# Designing a minibinder against a bacterial DinB family protein

The target was a bacterial protein of the DinB family, and the sequence used may represent just one domain of it. The site was a mostly helical surface flanked by loops, with exposed hydrophobic side chains set among charged ones. The starting binder had 65 residues and met this surface with an N-terminal loop and two helices.

Target sequence: MELRDWILDDLELVHTRISKQVLGIVPSERWHEQVDGGGSTIVTVLWHLSRHIDVGFNAVLLGGDEILGEWASRLSDRDVSGGPGLAEAGDTDVVDTLDPEAVAGYWDALMTGVRAWAPEADLSVLDTVPDSAAGLARVGVPEDGYPWLYKMWSGQKGAFYLRWETIGHGITHLGEMVSIRNRMGLSPF

Starting binder: MREEYTESDRIADELLEIMYQIYREAREVIEEAEANGDDEGAEEVRQRFLELYEIFRGILHILRR

Here is the predicted structure of the unmutated complex.
């Protein structure tokens, strides 16, 4: 199996399992619910994952702009640009206003875009070290508010933004959302 | 109506929760190491977790079938 096929299989796994086993089971009106036992909410986790994919893939790996701008007015009446969502917690004044259907659409558009890019991509970009500080600055992530993210992404190869920030991070948060769904009493098993 | 779920889907569901718990434990160790200025130790734990993650990812692909 070639590297391209591995990447495509992994992207499909993340995309379809989140959609089927979480978003297709948990009603969107419960995505803001923090269940007994604490932890995060479905909307918070999906928003957080989506922001990392958008900034990591679109802004850093591809050197372009986020797709967030197309979604911003549907996501919230608050300013969603810059730092919101990049930390796993916080930004409650933004997160509490997020429209669940818009977050799902935003995430779906991101995964669709990455999966559309991969079949024709020049995979040598995965061995380069993108200028992550420039990408973060371009999308308005302030270093003084997010020094941990600037540090974490400094020196990372292009592959990091697919292998970890999209796929590994995606599977990890899939497990988190499966746990939330199960604590809601919505396990299909 | 509800999608039909297989036994492999059920097992994958359980493995996903276990992997998330392992991630949380690894995050706690990494955060403690960084708070103590042990950036090299934090990076070592990060690499061990990524190695374990690769094995887990392979299992998820087998269970998808």
């Amino acid at each position: 199996m070639e590297l391209r096929d591995w990447i495509l299989d992994d992207l499909e796994l993340v995309h379809t399992r989140i959609s089927k086993q979480v978003l297709g089971i948990v009603p969107s009106e419960r995505w803001h619910e923090q269940v007994d036992g604490g932890g995060s909410t479905i909307v918070t986790v999906l928003w957080h994952l989506s922001r990392h994919i958008d900034v990591g893939f679109n802004a850093v790996l591809l050197g372009g702009d986020e797709i967030l701008g197309e979604w911003a007015s549907r996501l919230s009446d608050r300013d969603v640009s810059g730092g919101p969502g990049l930390a796993e917690a916080g930004d409650t004044d933004v997160v509490d206003t997020l429209d669940p259907e818009a977050v799902a659409g935003y995430w779906d558009a991101l995964m669709t875009g990455v999966r559309a890019w991969a079949p024709e991509a020049d995979l040598s970009v995965l061995d380069t070290v993108p200028d992550s500080a420039a990408g973060l600055a371009r999308v308005g992530v302030p270093e003084d508010g997010y020094p941990w993210l600037y540090k974490m992404w400094s020196g990372q190869k292009g592959a990091f933004y697919l292998r970890w920030e999209t796929i590994g991070h995606g599977i990890t948060h899939l497990g988190e959302m499966v746990s939330i769904r199960n604590r809601m009493g919505l396990s299909p098993f | 109506m509800r999608e039909e779920y297989t036994e492999s889907d059920r097992i994958a569901d359980e493995l996903l929760e276990i992997m998330y718990q392992i991630y949380r434990e690894a995050r706690e160790v990494i955060e403690e190491a960084e708070a103590n200025g042990d950036d090299e130790g934090a990076e070592e734990v990060r690499q061990r977790f990524l190695e374990l993650y690769e094995i887990f990812r392979g299992i998820l692909h087998i269970l998808r079938r």

Every structure and outcome here reflects how a prediction model saw the interface, and none was measured in a laboratory. Each mutant was built on the running best and compared with it.

## Tyr23Gln/Leu60Met

Tyr23Gln/Leu60Met underperformed the starting design in silico. On the binder's first helix, Tyr23 had hydrogen-bonded to target Glu88 while resting against Trp164 and Thr172. Glutamine kept only the Thr172 contact, and binder Tyr20 lost its hold on that same threonine. On the second helix, Met60 touched target Arg17, whereas leucine had touched Ile171. Losing a ring that supplied both packing and a hydrogen bond was a plausible cost, although either substitution could have contributed.

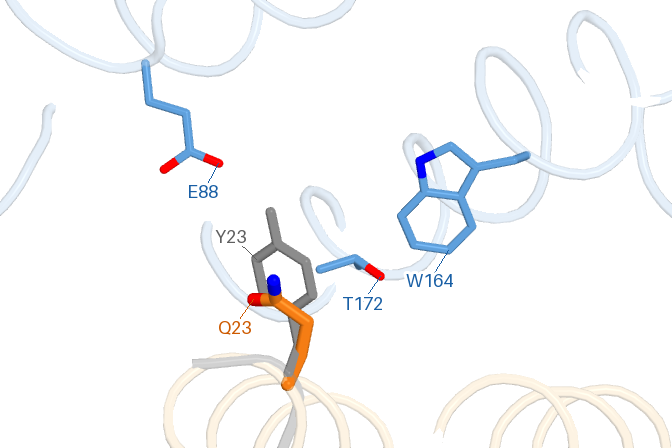
Tyr23Gln beside target Glu88, Trp164 and Thr172, with the old side chain in gray, the new one in orange and target residues in blue. These views use one predicted model apiece and draw its polar contacts as dashes; some don't hold up in repeat predictions, and the text doesn't count them.

## Tyr5Phe/Glu17Ile

Tyr5Phe/Glu17Ile was predicted to strengthen binding and became the running best. In the binder's loop, Phe5 kept the tyrosine's contacts with target Lys20, Pro188 and Phe189 and also reached Gln21 and Ile25. Binder Met1 settled against Phe189 too. On the first helix, Ile17 gave up the glutamate's hydrogen bond to target Asn182 but still lay against Val178 and Ser179. Both substitutions removed polar groups next to hydrophobic surface, which may have made that surface easier to bury.

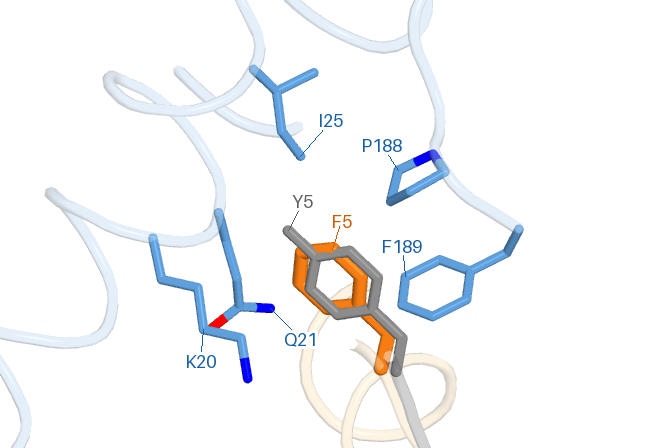
Tyr5Phe among target Lys20, Gln21, Ile25, Pro188 and Phe189.

## Arg10Thr/Leu60Val

By the model, Arg10Thr/Leu60Val was far less likely to bind. Thr10, on the first helix, still touched target Phe189. Leu60 had only grazed target Leu13, Arg17 and Ile171, and valine grazed Leu13 alone. These local changes seemed too small to explain the drop. However, the binder's loop also lost contacts with target Lys20 and Phe189, and since β-branched residues are relatively poor helix formers, the binder's own structure may have suffered.

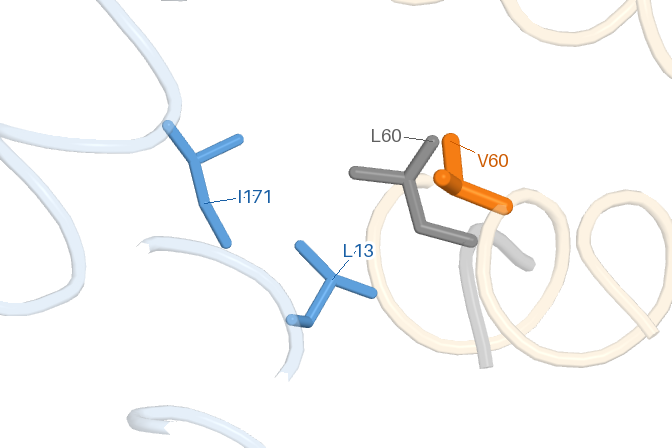
Leu60Val near target Leu13 and Ile171.

## Met1Leu/Phe5Tyr

The model judged Met1Leu/Phe5Tyr less likely to bind than the running best. Leu1 made no lasting contact, whereas methionine had lain against target Phe189. Tyr5 retained target Gln21, Pro188 and Phe189 but let go of Lys20 and Ile25, and several polar contacts along the binder's helices disappeared. The result was consistent with a preference for phenylalanine at position 5, though the change at position 1 prevented a clean comparison.

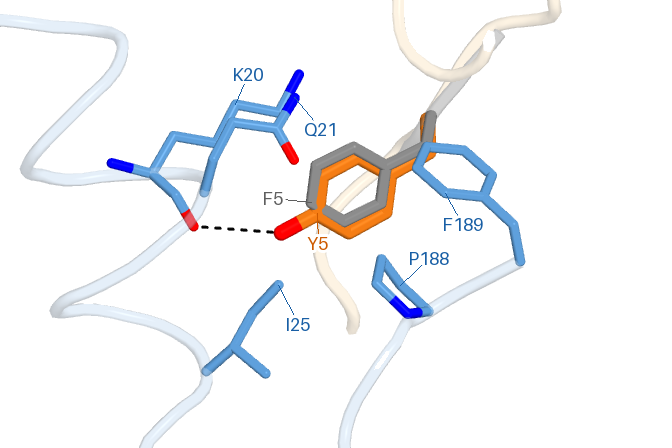
Phe5Tyr with target Lys20, Gln21, Ile25, Pro188 and Phe189.

## Leu16Ile/Glu54Ser

Weaker binding was predicted for Leu16Ile/Glu54Ser. On the first helix, Ile16 kept the leucine's contact with target Leu174 and added Gly175. On the second, neither glutamate nor serine at position 54 had a steady partner in this comparison. Binder Asp13 lost its contact with target Val178, as did binder Ile17 with Ser179, so the altered branching may have nudged the first helix.

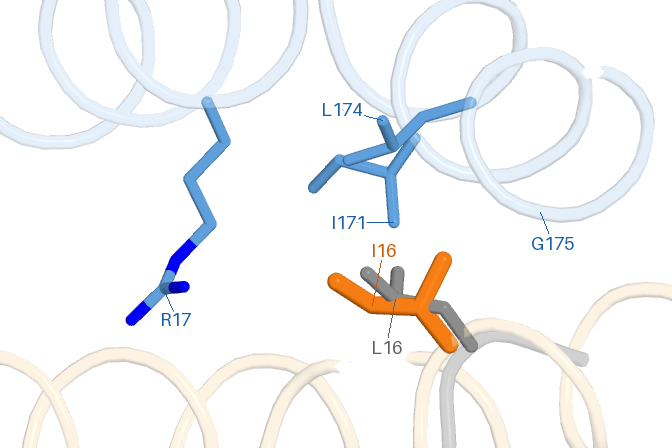
Leu16Ile beside target Arg17, Ile171, Leu174 and Gly175.

## Glu4Gly/Arg64Tyr

Glu4Gly/Arg64Tyr outperformed the running best in silico and took its place. Binder position 4 hydrogen-bonded to target Lys20 through its backbone, so glycine preserved that link. Near the end of the second helix, Arg64 had touched target Leu13 and bonded to the backbone of target Asp9. Tyrosine traded that bond for one to Gln21 and lay across Leu13, Arg17 and Gln21. The broader packing offered a likely explanation, although extra loop flexibility from glycine could also have helped.

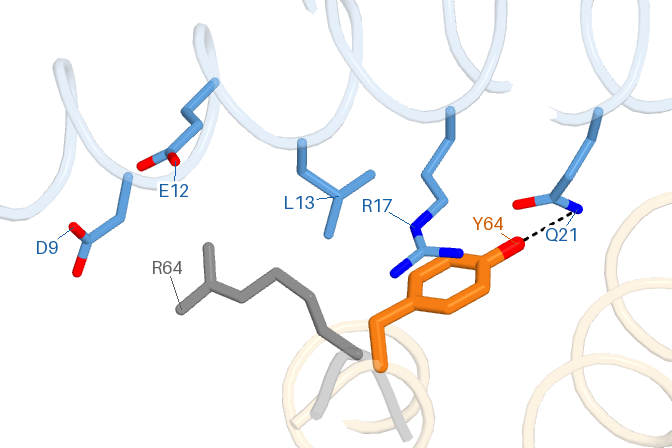
Arg64Tyr with target Asp9, Glu12, Leu13, Arg17 and Gln21.

## Met1Leu/Phe5Ile

Met1Leu/Phe5Ile was predicted to weaken binding. Neither new residue held on to the target, so Met1's contact with Phe189 vanished along with Phe5's packing against Lys20, Ile25, Pro188 and Phe189. The backbone hydrogen bonds from binder Arg2 to target Pro188 and from binder Gly4 to target Lys20 went too. Hydrophobicity alone was apparently not enough to anchor this loop.

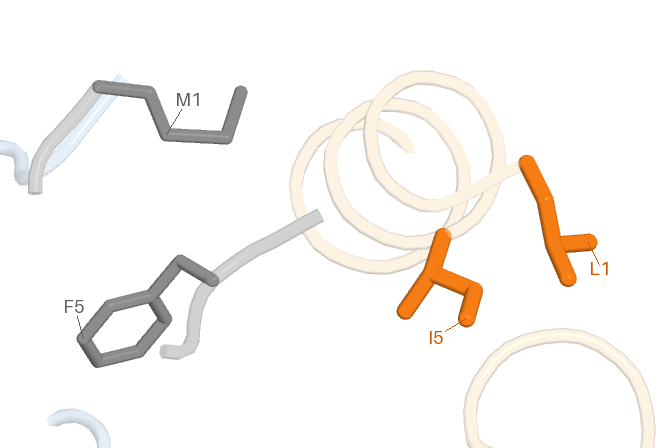
Phe5Ile and Met1Leu, with the old binder laid onto the new pose and no target residue near enough to be drawn.

## Leu16Asp/Glu54Ser

Leu16Asp/Glu54Ser underperformed by a wide margin in silico. Asp16 stayed against target Leu174 and formed a salt bridge with Arg17, while Ser54 gained a hydrogen bond to target Arg163. Binder Tyr64, meanwhile, parted from target Gln21. The same Glu54Ser had accompanied Leu16Ile in a milder setback, which implicated the aspartate. Burying a charge beside a leucine probably cost more than the salt bridge repaid.

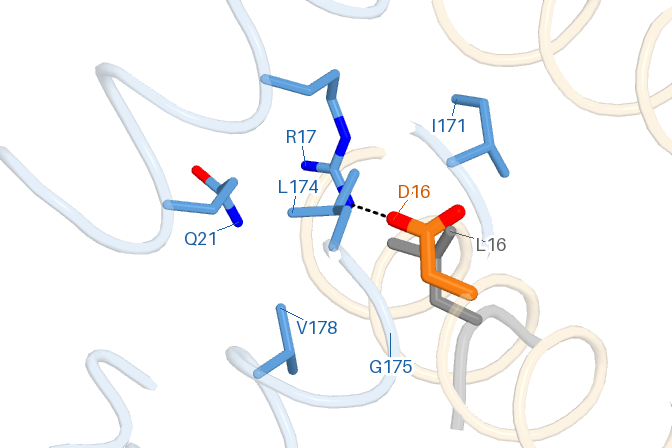
Leu16Asp surrounded by target Arg17, Gln21, Ile171, Leu174, Gly175 and Val178.

## Phe5Met/Thr6Phe

With Phe5Met/Thr6Phe, the modelled likelihood of binding fell. Phe6 packed against target Phe189, which threonine had only brushed, but Met5 kept none of the old ring's steady contacts. Binder Met1 came away from the target, and the backbone bonds made by binder Arg2 and Gly4 were lost. A ring one position along did not appear to replace the one at position 5.

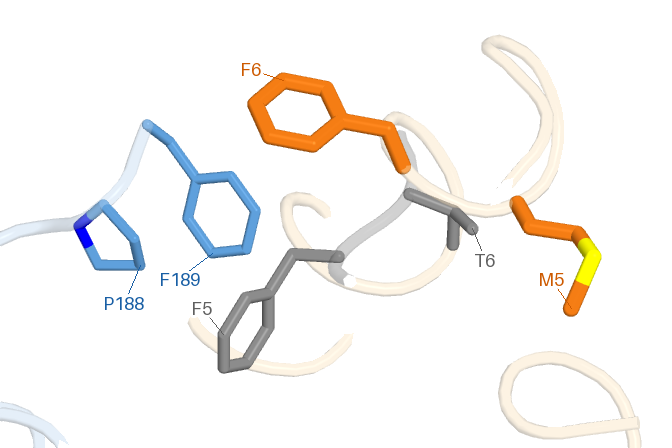
Phe5Met and Thr6Phe near target Pro188 and Phe189, with the old binder laid onto the new pose.

## Arg46Phe/Arg57Thr

Arg46Phe/Arg57Thr was more likely to bind, by the model, and became the running best. Both positions lay on the second helix. Arg46 had lacked a steady partner, whereas phenylalanine packed against target Phe160 and Trp164. Thr57 abandoned the arginine's packing on target Trp6 and salt bridge to Asp10, touching Ile171 instead. Binder Tyr53 moved its hydrogen bond from the backbone of target Gly168 to Thr172. Together, the substitutions seemed to seat the helix better on hydrophobic surface.

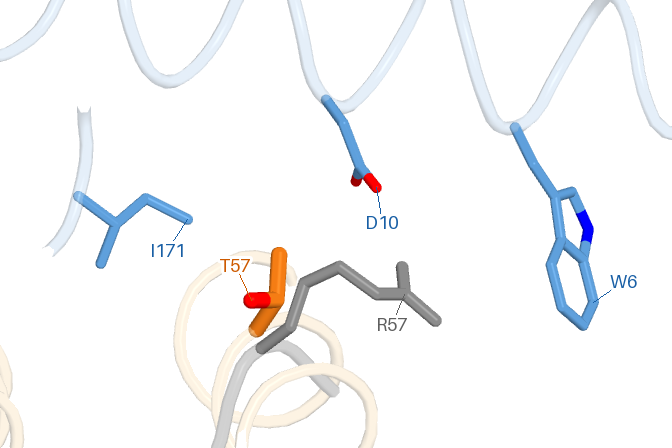
Arg57Thr with target Trp6, Asp10 and Ile171.

## Leu16Ala/His61Arg

Predicted binding weakened with Leu16Ala/His61Arg. Ala16 still reached target Leu174. On the second helix, His61 had packed against target Asp9 and Leu13 and hydrogen-bonded to Asp10, but arginine offered only a salt bridge to Asp10. Binder Tyr53 also lost its packing against target Thr172. The compact histidine ring may have fitted this spot better than a long, flexible cation.

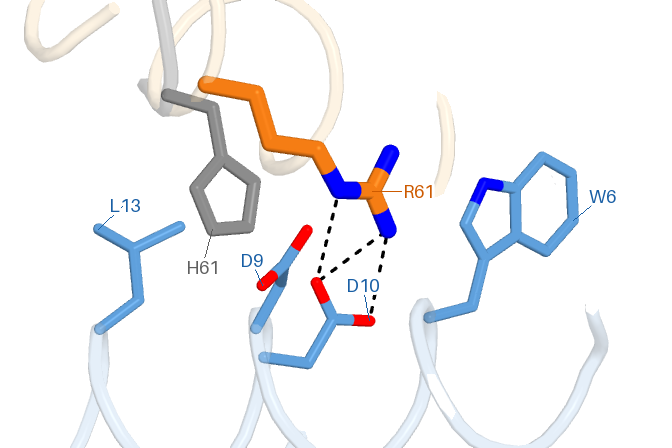
His61Arg beside target Trp6, Asp9, Asp10 and Leu13.

## Leu16Ala/Tyr53Asn

Leu16Ala/Tyr53Asn performed about as well as the running best in silico and did not replace it. Alanine again touched target Leu174. Asn53 lost the tyrosine's packing against target Trp164, Ile171 and Thr172, but stayed against Gly168 and hydrogen-bonded to its backbone and to Thr172. Those bonds may have offset the missing ring. The apparent tolerance of alanine also pointed to His61Arg as the likelier liability in the previous mutant.

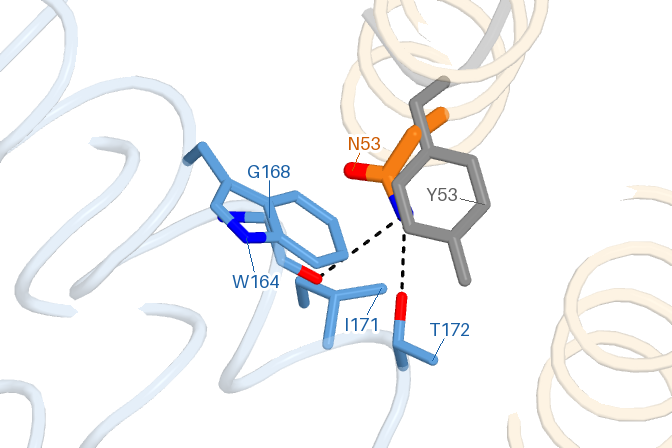
Tyr53Asn with target Trp164, Gly168, Ile171 and Thr172.

## Glu43Phe/Leu50Asp

Glu43Phe/Leu50Asp came out less likely to bind in the model. On the second helix, Glu43 had only skimmed target Gln156, and phenylalanine found no stable partner. Leu50 had rested against target Arg163 and Trp164; aspartate paired with the arginine but left the tryptophan. Binder Arg27 also lost its salt bridge to target Glu88. As at position 16, an ion pair seemed a poor exchange for a leucine.

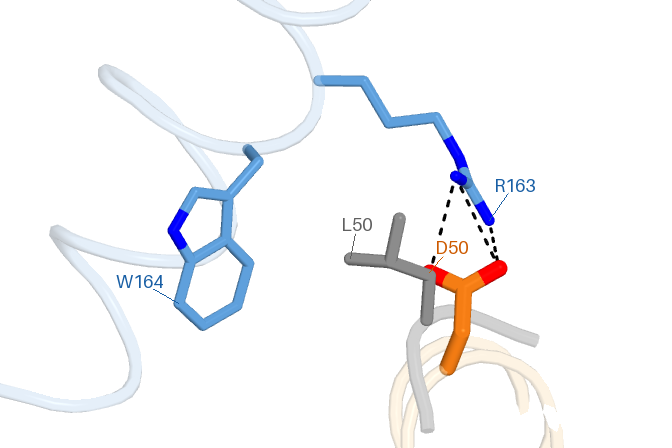
Leu50Asp beside target Arg163 and Trp164.

## Arg10Tyr/Asp39Gly

In silico, Arg10Tyr/Asp39Gly underperformed the running best. Tyr10 lay against target Phe189 just as arginine had, gaining no new partner. Gly39 removed a salt bridge to target Lys151 and may have loosened the second helix. Farther along that helix, Tyr53 shifted from target Thr172 toward Ile167 and the Gly168 backbone.

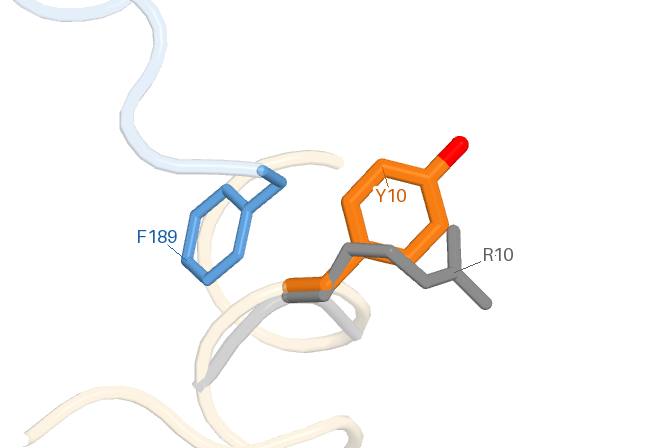
Arg10Tyr next to target Phe189.

## Tyr20Met/Leu60Trp

Tyr20Met/Leu60Trp was predicted to weaken binding sharply. On the first helix, Met20 still touched target Gly175 and Glu176 but lost the tyrosine's hydrogen bond to Glu176 and its contact with Thr172. Trp60 pressed against target Leu13 and Arg17, where leucine had made only glancing contact with Leu13 and Ile171. Binder Met19, Arg27 and Tyr53 also lost interactions. The missing hydroxyl, the added bulk or both could have disturbed the fit.

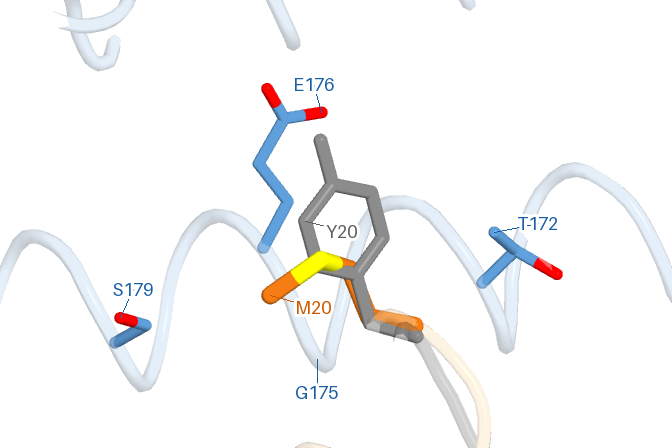
Tyr20Met with target Thr172, Gly175, Glu176 and Ser179.

## The final design

The overall best carried Glu4Gly/Tyr5Phe/Glu17Ile/Arg46Phe/Arg57Thr/Arg64Tyr. By the model, it was far more likely to bind than the starting design, and its interface was predicted with confidence.

Final binder: MREGFTESDRIADELLIIMYQIYREAREVIEEAEANGDDEGAEEVFQRFLELYEIFTGILHILYR

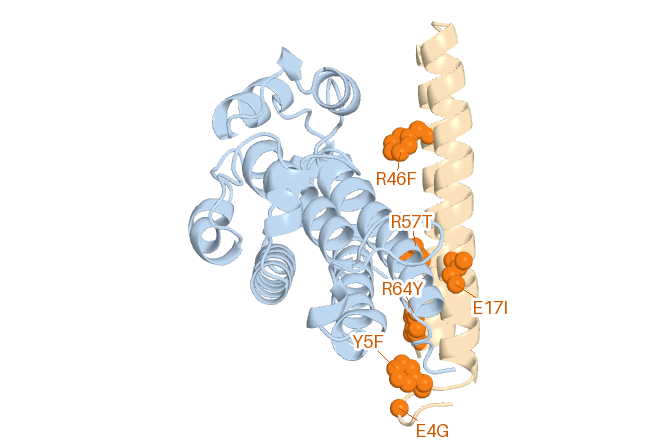
The whole final complex, with the target in pale blue, the binder in pale orange and side chains that differ from the start as orange spheres.

## What this target wants from a binder

The predictions favored hydrophobic coverage along the site, though paired substitutions left individual contributions uncertain. Binder Phe5 suited the patch formed by target Lys20, Ile25, Pro188 and Phe189, with binder Met1 alongside. Binder Phe46, Phe49 and Leu50 covered target Trp164. Uncharged binder residues at 16, 17 and 57 met target Leu174, Val178 and Ile171, respectively, while binder Tyr64 covered target Leu13 and Arg17.

Where the surface was more polar, the favored side chains both packed and hydrogen-bonded: binder Tyr20 to target Glu176, Tyr23 to Glu88 and His61 to Asp10. Binder position 53 accepted tyrosine or asparagine, each bonding to target Thr172. Salt bridges from the binder to target Glu88, Lys151 and Arg181 completed the interface.

The predictions argued against aspartate at binder positions 16 and 50, even with a target arginine nearby, and against replacing Phe5, Tyr20 or Tyr23 with nonaromatic side chains. Every mutant that altered binder Met1, Arg10 or Leu60 also fared worse, so keeping those residues was the cautious choice.